# Designing a nanobody against a Burkholderiales DUF4148 domain-containing protein

The target, a DUF4148 domain-containing protein from Burkholderiales: MGVGVAHAQGVATPGVDQRQINQERRIEQGVASGQLTPREAARMQRQQNRVAAAEADAKADGRVTATERARLHAMQDRNSRRIHRQKHDRQRVR

The starting nanobody, numbered sequentially along its chain: QVQLVESGGGLAQAGGSLRLSCAASGRTFLLVTMAWFRQPPGKEREFVAAGDWNDGKTYYADSVKGRFTISRDNAKNTVYLQMNSLKPEDTAVYYCAAKHLRPNTHPEVYRYWGQGTQVTVSS

All structures and binding outcomes here are computed predictions, with nothing measured in the lab.

## CDR3 and the target helix from D17 to A32

The first candidate makes two substitutions in the nanobody's CDR3 loop, H106R/R111P, and ranks better than the starting design. H106 only packed against the target's I21. Arginine keeps that contact and, being longer and positively charged, also forms a salt bridge with the target's D17. At position 111, proline rests on the target's E28 where arginine lay against A32, and the binder's H100 picks up a side-chain hydrogen bond to E28. The salt bridge is an appealing explanation, though either substitution could contribute. Both carry forward into the running best.

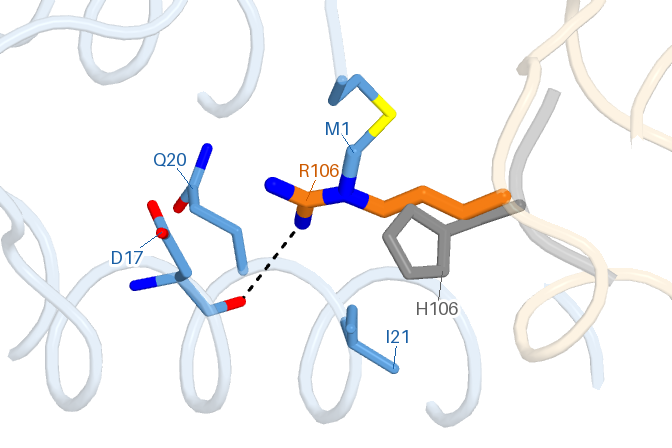
H106R near the target's M1, D17, Q20 and I21, with the old side chain in gray, the new one in orange and target residues in blue. The close-ups each come from a single predicted structure, whose polar contacts are dashed; the discussion ignores those that don't recur across predictions.

K99H, also in CDR3, ranks far worse than the running best. The lysine forms salt bridges with the target's E24 and E28, a helical turn apart, and packs against E28. With histidine, the model cannot place the nanobody with any confidence. Histidine is shorter and mostly uncharged at neutral pH, so it probably cannot serve this acidic patch. K99 stays.

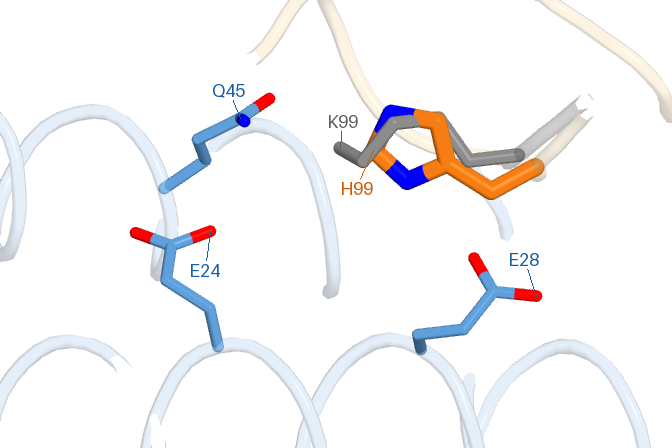
K99H beside the target's E24, E28 and Q45.

L101E/N104L underperforms badly in silico and is dropped. The binder's L101 lies among the target's E24, I27, E28, A41 and Q45, with its backbone hydrogen-bonded to E28, while the binder's N104 hydrogen-bonds to E24. No reliable complex emerges for the variant. Glutamate would bring negative charge into a partly greasy site bordered by acids, and leucine's side chain cannot replace asparagine's hydrogen bond. Either could be the problem.

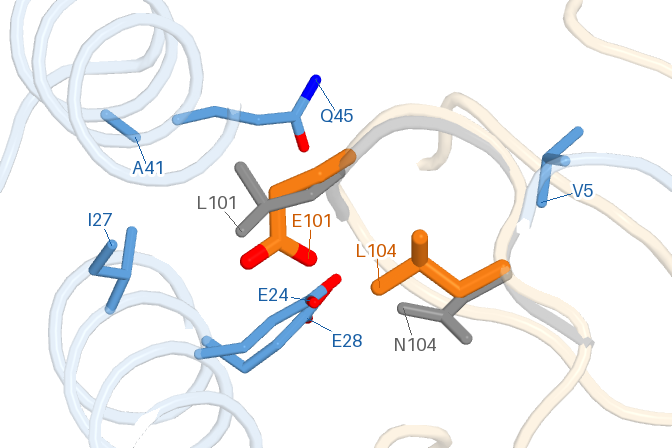
L101E/N104L laid onto the earlier design's pose, with the target's V5, E24, I27, E28, A41 and Q45.

K99R/H100F is predicted to diminish binding sharply, so it too is set aside. Besides the salt bridges of K99, this pair puts at risk the contacts of neighboring H100, which hydrogen-bonds to the target's E28 through both backbone and side chain and packs on V31 and A32. The variant's placement is uncertain. Arginine preserves the charge at 99 but has a broader tip, and phenylalanine offers a ring with no polar group. Which matters more is unresolved.

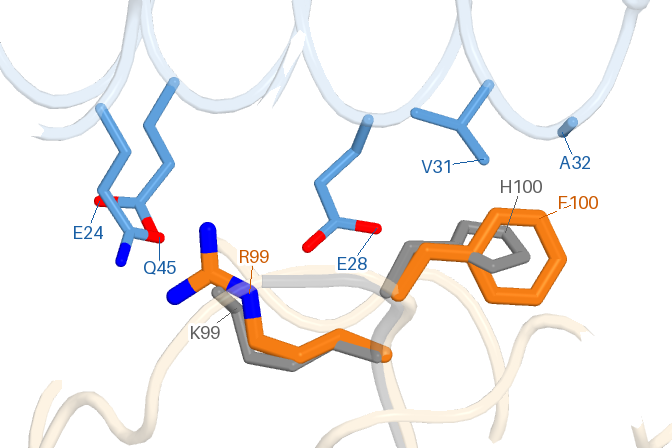
K99R/H100F laid onto the earlier design's pose, with the target's E24, E28, V31, A32 and Q45.

## The edges of the site: Q45, N49, A32 and P38

R102E, a charge reversal in CDR3, outperforms the running best in silico. The arginine packed on the target's Q45 and made a backbone hydrogen bond to it. Glutamate keeps the packing and trades that bond for one to N49, whose amide is a natural donor to a carboxylate. This stretch of the target is also rich in arginine, so removing a positive charge may help. E102 joins the running best.

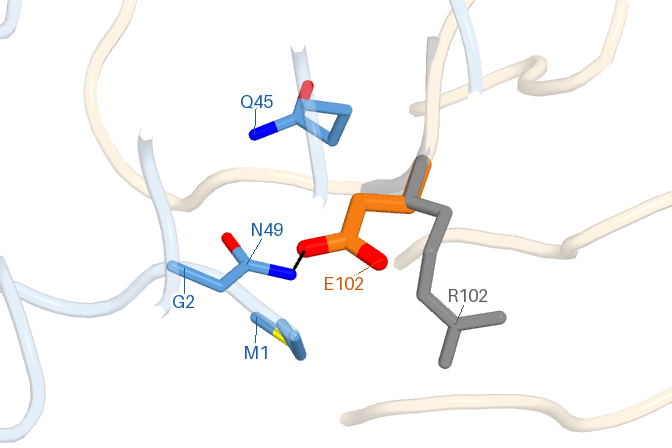
R102E with the target's M1, G2, Q45 and N49.

With P111S, the design ranks worse. Serine still packs on the target's E28 and even adds a hydrogen bond to it. Elsewhere, however, the binder's R106 loses its salt bridge with D17, and the binder's V109 comes away from I21. Proline restricts the backbone, so it may be holding CDR3 in a shape that supports those contacts. It is retained.

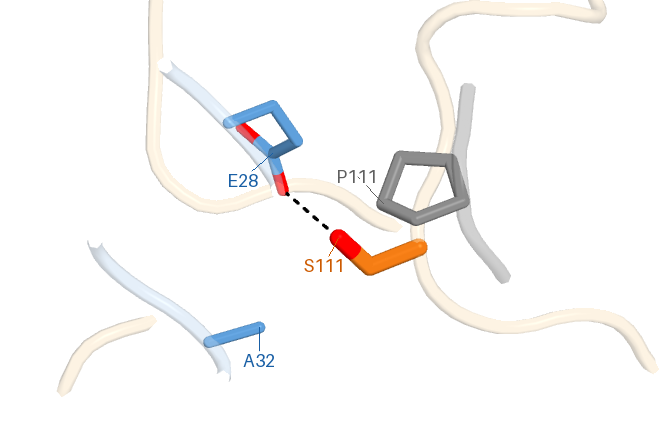
P111S next to the target's E28 and A32.

L30M, in CDR1, leaves predicted binding about the same. Leucine only grazes the target's V31 and P38, whereas the longer, more flexible methionine packs against both. Extra hydrophobic contact at this edge apparently adds little, and the running best keeps L30.

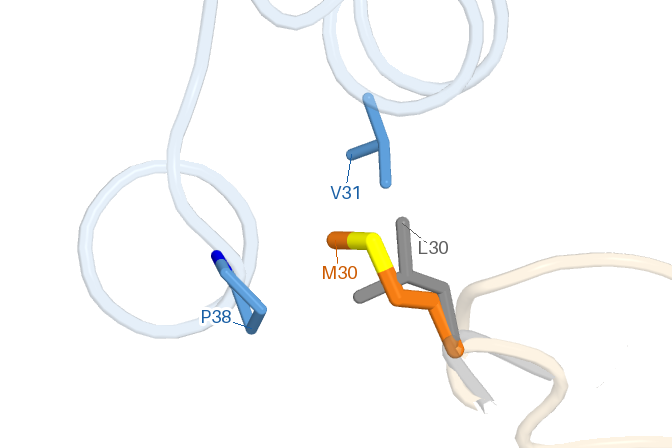
L30M near the target's V31 and P38.

The next candidate, L30N/R106G, underperforms in silico and is not kept. Asparagine brushes the target's V31 and P38 as lightly as leucine did. Glycine has no side chain, so position 106 gives up both the salt bridge with the target's D17 and the packing on I21. That makes R106G the likelier cause, although it is not tested alone.

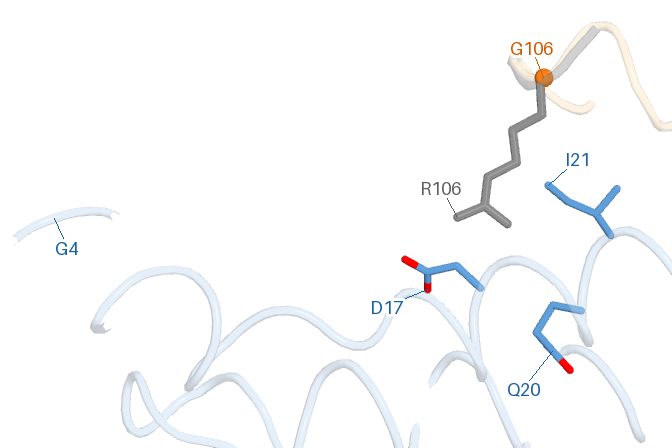
R106G with the target's G4, D17, Q20 and I21.

## CDR3 around E28 and Q45

Y59E/K99V ranks far worse and is discarded. Position 59, in CDR2, has no lasting contact with the target as either tyrosine or glutamate. At 99, valine still packs on the target's E28 but cannot form lysine's salt bridge, and the nanobody docks in a different pose. Given the result for K99H, losing the lysine is the more plausible cause.

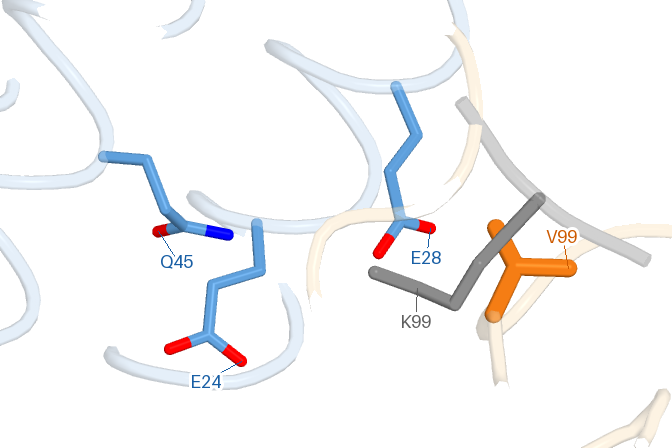
K99V beside the target's E24, E28 and Q45.

For H100L/E102Y, the prediction is much diminished binding, and neither substitution is adopted. Leucine keeps the backbone hydrogen bond to the target's E28 and the packing on V31 and A32, but lacks histidine's side-chain bond to E28. Tyrosine packs on the target's Q45 without glutamate's bond to N49. Both positions thus stay in contact while losing a polar interaction, and this candidate cannot separate their effects.

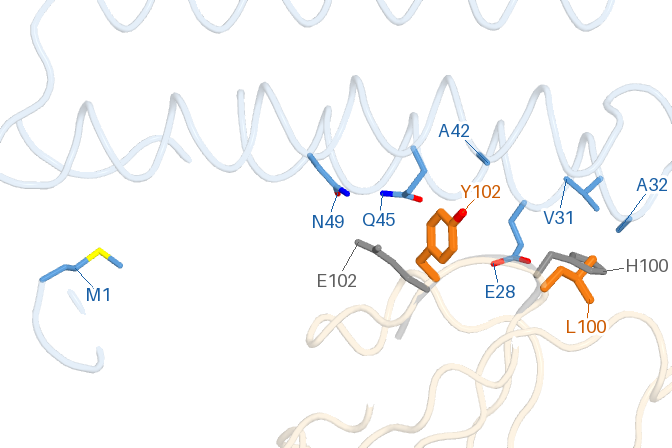
H100L/E102Y with the target's M1, E28, V31, A32, A42, Q45 and N49.

The CDR3 triple H100R/T105S/P111Q underperforms by a wide margin, leaving the running best unchanged. Beforehand, the binder's H100 engages the target's E28, V31 and A32, P111 rests on E28, and T105 has no consistent partner. Afterward, there is no trustworthy pose to inspect. Arginine may fit poorly against small nonpolar V31 and A32, and removing proline may loosen the loop, but both ideas are conjecture.

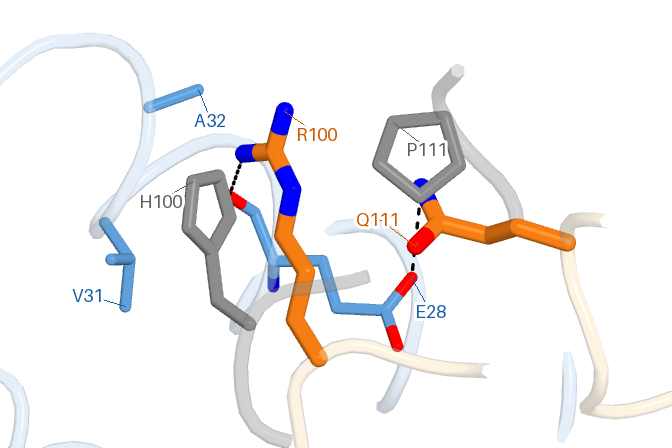
H100R and P111Q near the target's E28, V31 and A32.

E102S/P111K also ranks far worse and goes no further. The short serine loses the hydrogen bond to the target's N49 and only skims E24 and Q45. Lysine at 111 lies against the target's A32 instead of E28. The pose shifts, bringing the binder's L101 onto E24 and breaking the backbone hydrogen bond between the binder's E108 and the target's R25. As with P111S, replacing proline coincides with a lost contact elsewhere in the loop, though E102S may share the blame.

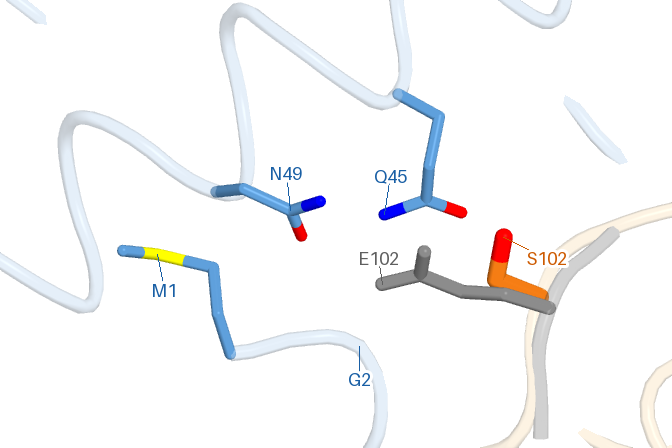
E102S with the target's M1, G2, Q45 and N49.

On its own, E102Y is predicted to diminish binding. Glutamate packs on the target's Q45 and hydrogen-bonds to N49, while the bulky tyrosine makes only glancing contact with E24 and N49. The site seems to prefer the carboxylate, which stays. This drop is smaller than that of H100L/E102Y, suggesting that H100L added a cost of its own there.

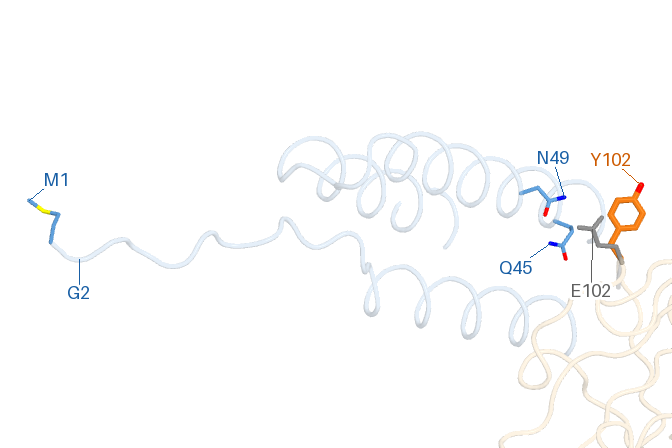
E102Y with the target's M1, G2, Q45 and N49.

## The acidic patches and the groove by I27 and A41

K99E/R106D ranks far below the running best and is rejected. The binder's K99 pairs with the target's E28, and its R106 pairs with D17 while packing on I21. Reversing both charges would set acid against acid at each site. Repulsion is a reasonable explanation for why the model finds no convincing way to dock the variant.

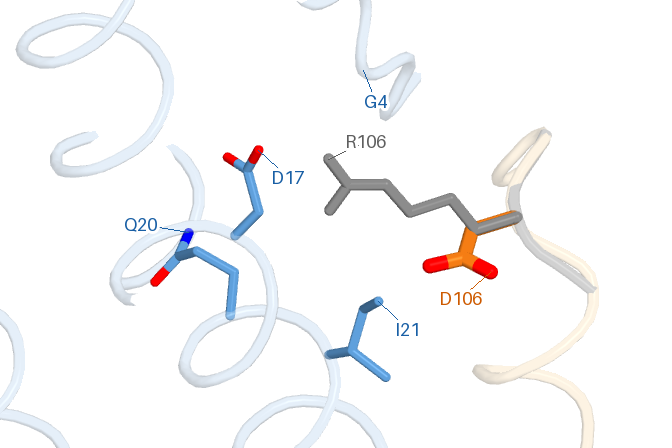
R106D laid onto the earlier design's pose, with the target's G4, D17, Q20 and I21.

L101T/E102Y ranks worse, so the running best stands. Threonine keeps the backbone hydrogen bond to the target's E28, still touches Q45 and adds hydrogen bonds to both, but it loses leucine's packing on I27, E28 and A41. Tyrosine again packs on Q45 without bonding to N49. Since E102Y alone also ranks worse, threonine's own effect is unclear. Its new hydrogen bonds are not enough to rescue the pair.

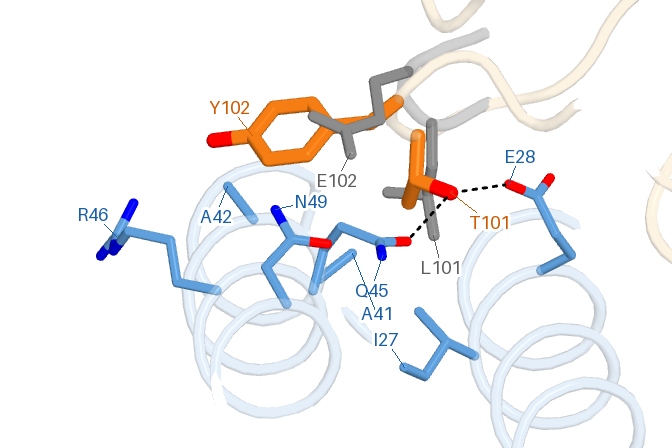
L101T/E102Y with the target's I27, E28, A41, A42, Q45, R46 and N49.

V32G/H100Y/L101I is predicted to boost binding, and all three substitutions enter the running best. Tyrosine at 100 gives up histidine's side-chain hydrogen bond to the target's E28 but keeps the backbone one, and packs across E28, V31 and A32. That side-chain bond is evidently dispensable here, so leucine's apparent cost at 100 may have had more to do with shape.

Isoleucine at 101 preserves the backbone bond to E28 and the packing on the target's I27, A41 and Q45. Neither it nor the binder's P111 now packs on E28. The binder's position 32, in CDR1, makes no steady contact before or after, so any effect of glycine is probably indirect. Broader packing by the tyrosine could explain the gain, but no substitution here is isolated.

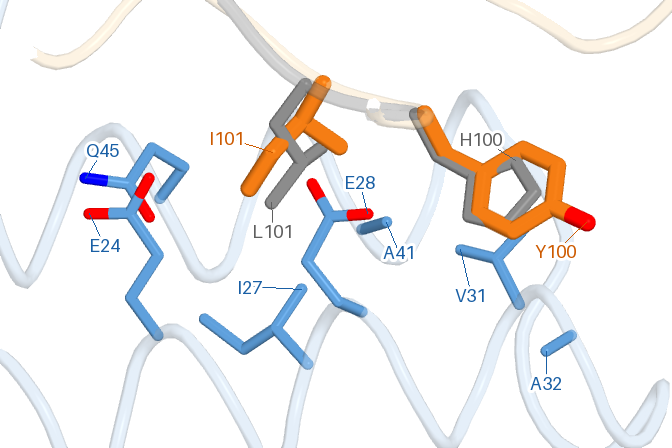
H100Y and L101I with the target's E24, I27, E28, V31, A32, A41 and Q45.

L30K/R106N underperforms heavily in silico and is not carried forward. In the running best, the binder's L30 packs on the target's P38, a contact that lysine loses. Asparagine at 106, short and neutral, forfeits the salt bridge with the target's D17 and only brushes G4 and I21. The pair removes both nonpolar packing and a charge match, and each may contribute.

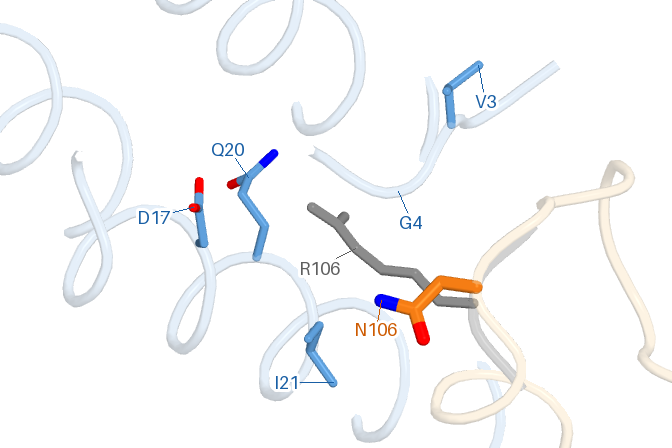
R106N with the target's V3, G4, D17, Q20 and I21.

## The interface as a whole

The best design overall carries V32G/H100Y/L101I/R102E/H106R/R111P. It ranks far better than the starting nanobody, and its predicted interface is confident.

Its sequence: QVQLVESGGGLAQAGGSLRLSCAASGRTFLLGTMAWFRQPPGKEREFVAAGDWNDGKTYYADSVKGRFTISRDNAKNTVYLQMNSLKPEDTAVYYCAAKYIEPNTRPEVYPYWGQGTQVTVSS

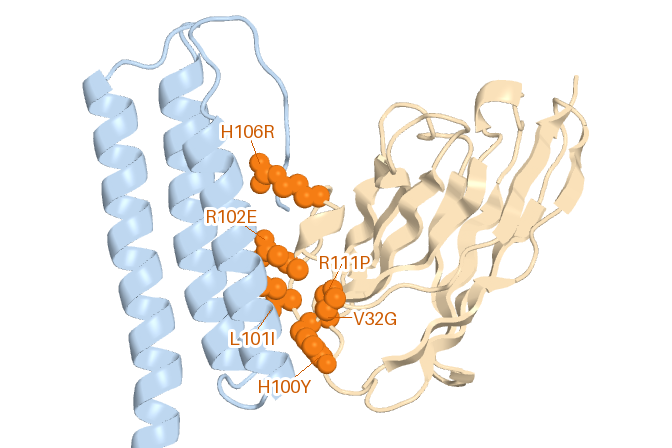
The whole final complex, with the target in pale blue, the binder in pale orange and the side chains that differ from the start as orange spheres.

The predictions favor a binder whose CDR3 brings positive charge to the acidic face of the target's helix. Lysine at 99 pairs with E24 and E28, and has the strongest support: every candidate replacing it ranks far worse, including one with arginine. Arginine at 106 reaches D17 and covers I21. Around them, the binder's N104 hydrogen-bonds to the target's E24, its E108 and V109 pack on I21, and its E108 also makes a backbone hydrogen bond to R25.

In the middle of the site, the models favor tyrosine at 100, over the target's V31 and A32, and a branched hydrophobic residue at 101, against I27 and A41, with both backbones bonded to E28. Position 102 does best as glutamate, facing the target's Q45 and N49, and position 111 as proline, probably for the loop's shape. At the rim, the binder's L30 rests on P38, while its Y59 and residues 103 to 105 meet the target's M1 and G2, contacts whose value is not tested in isolation.

The predictions argue against acidic or neutral residues at 99 and 106, glutamate at 101 and tyrosine at 102, although several of these appear only in combinations. They also discourage trading the proline for a local hydrogen bond, since the contacts lost elsewhere in the loop can matter more.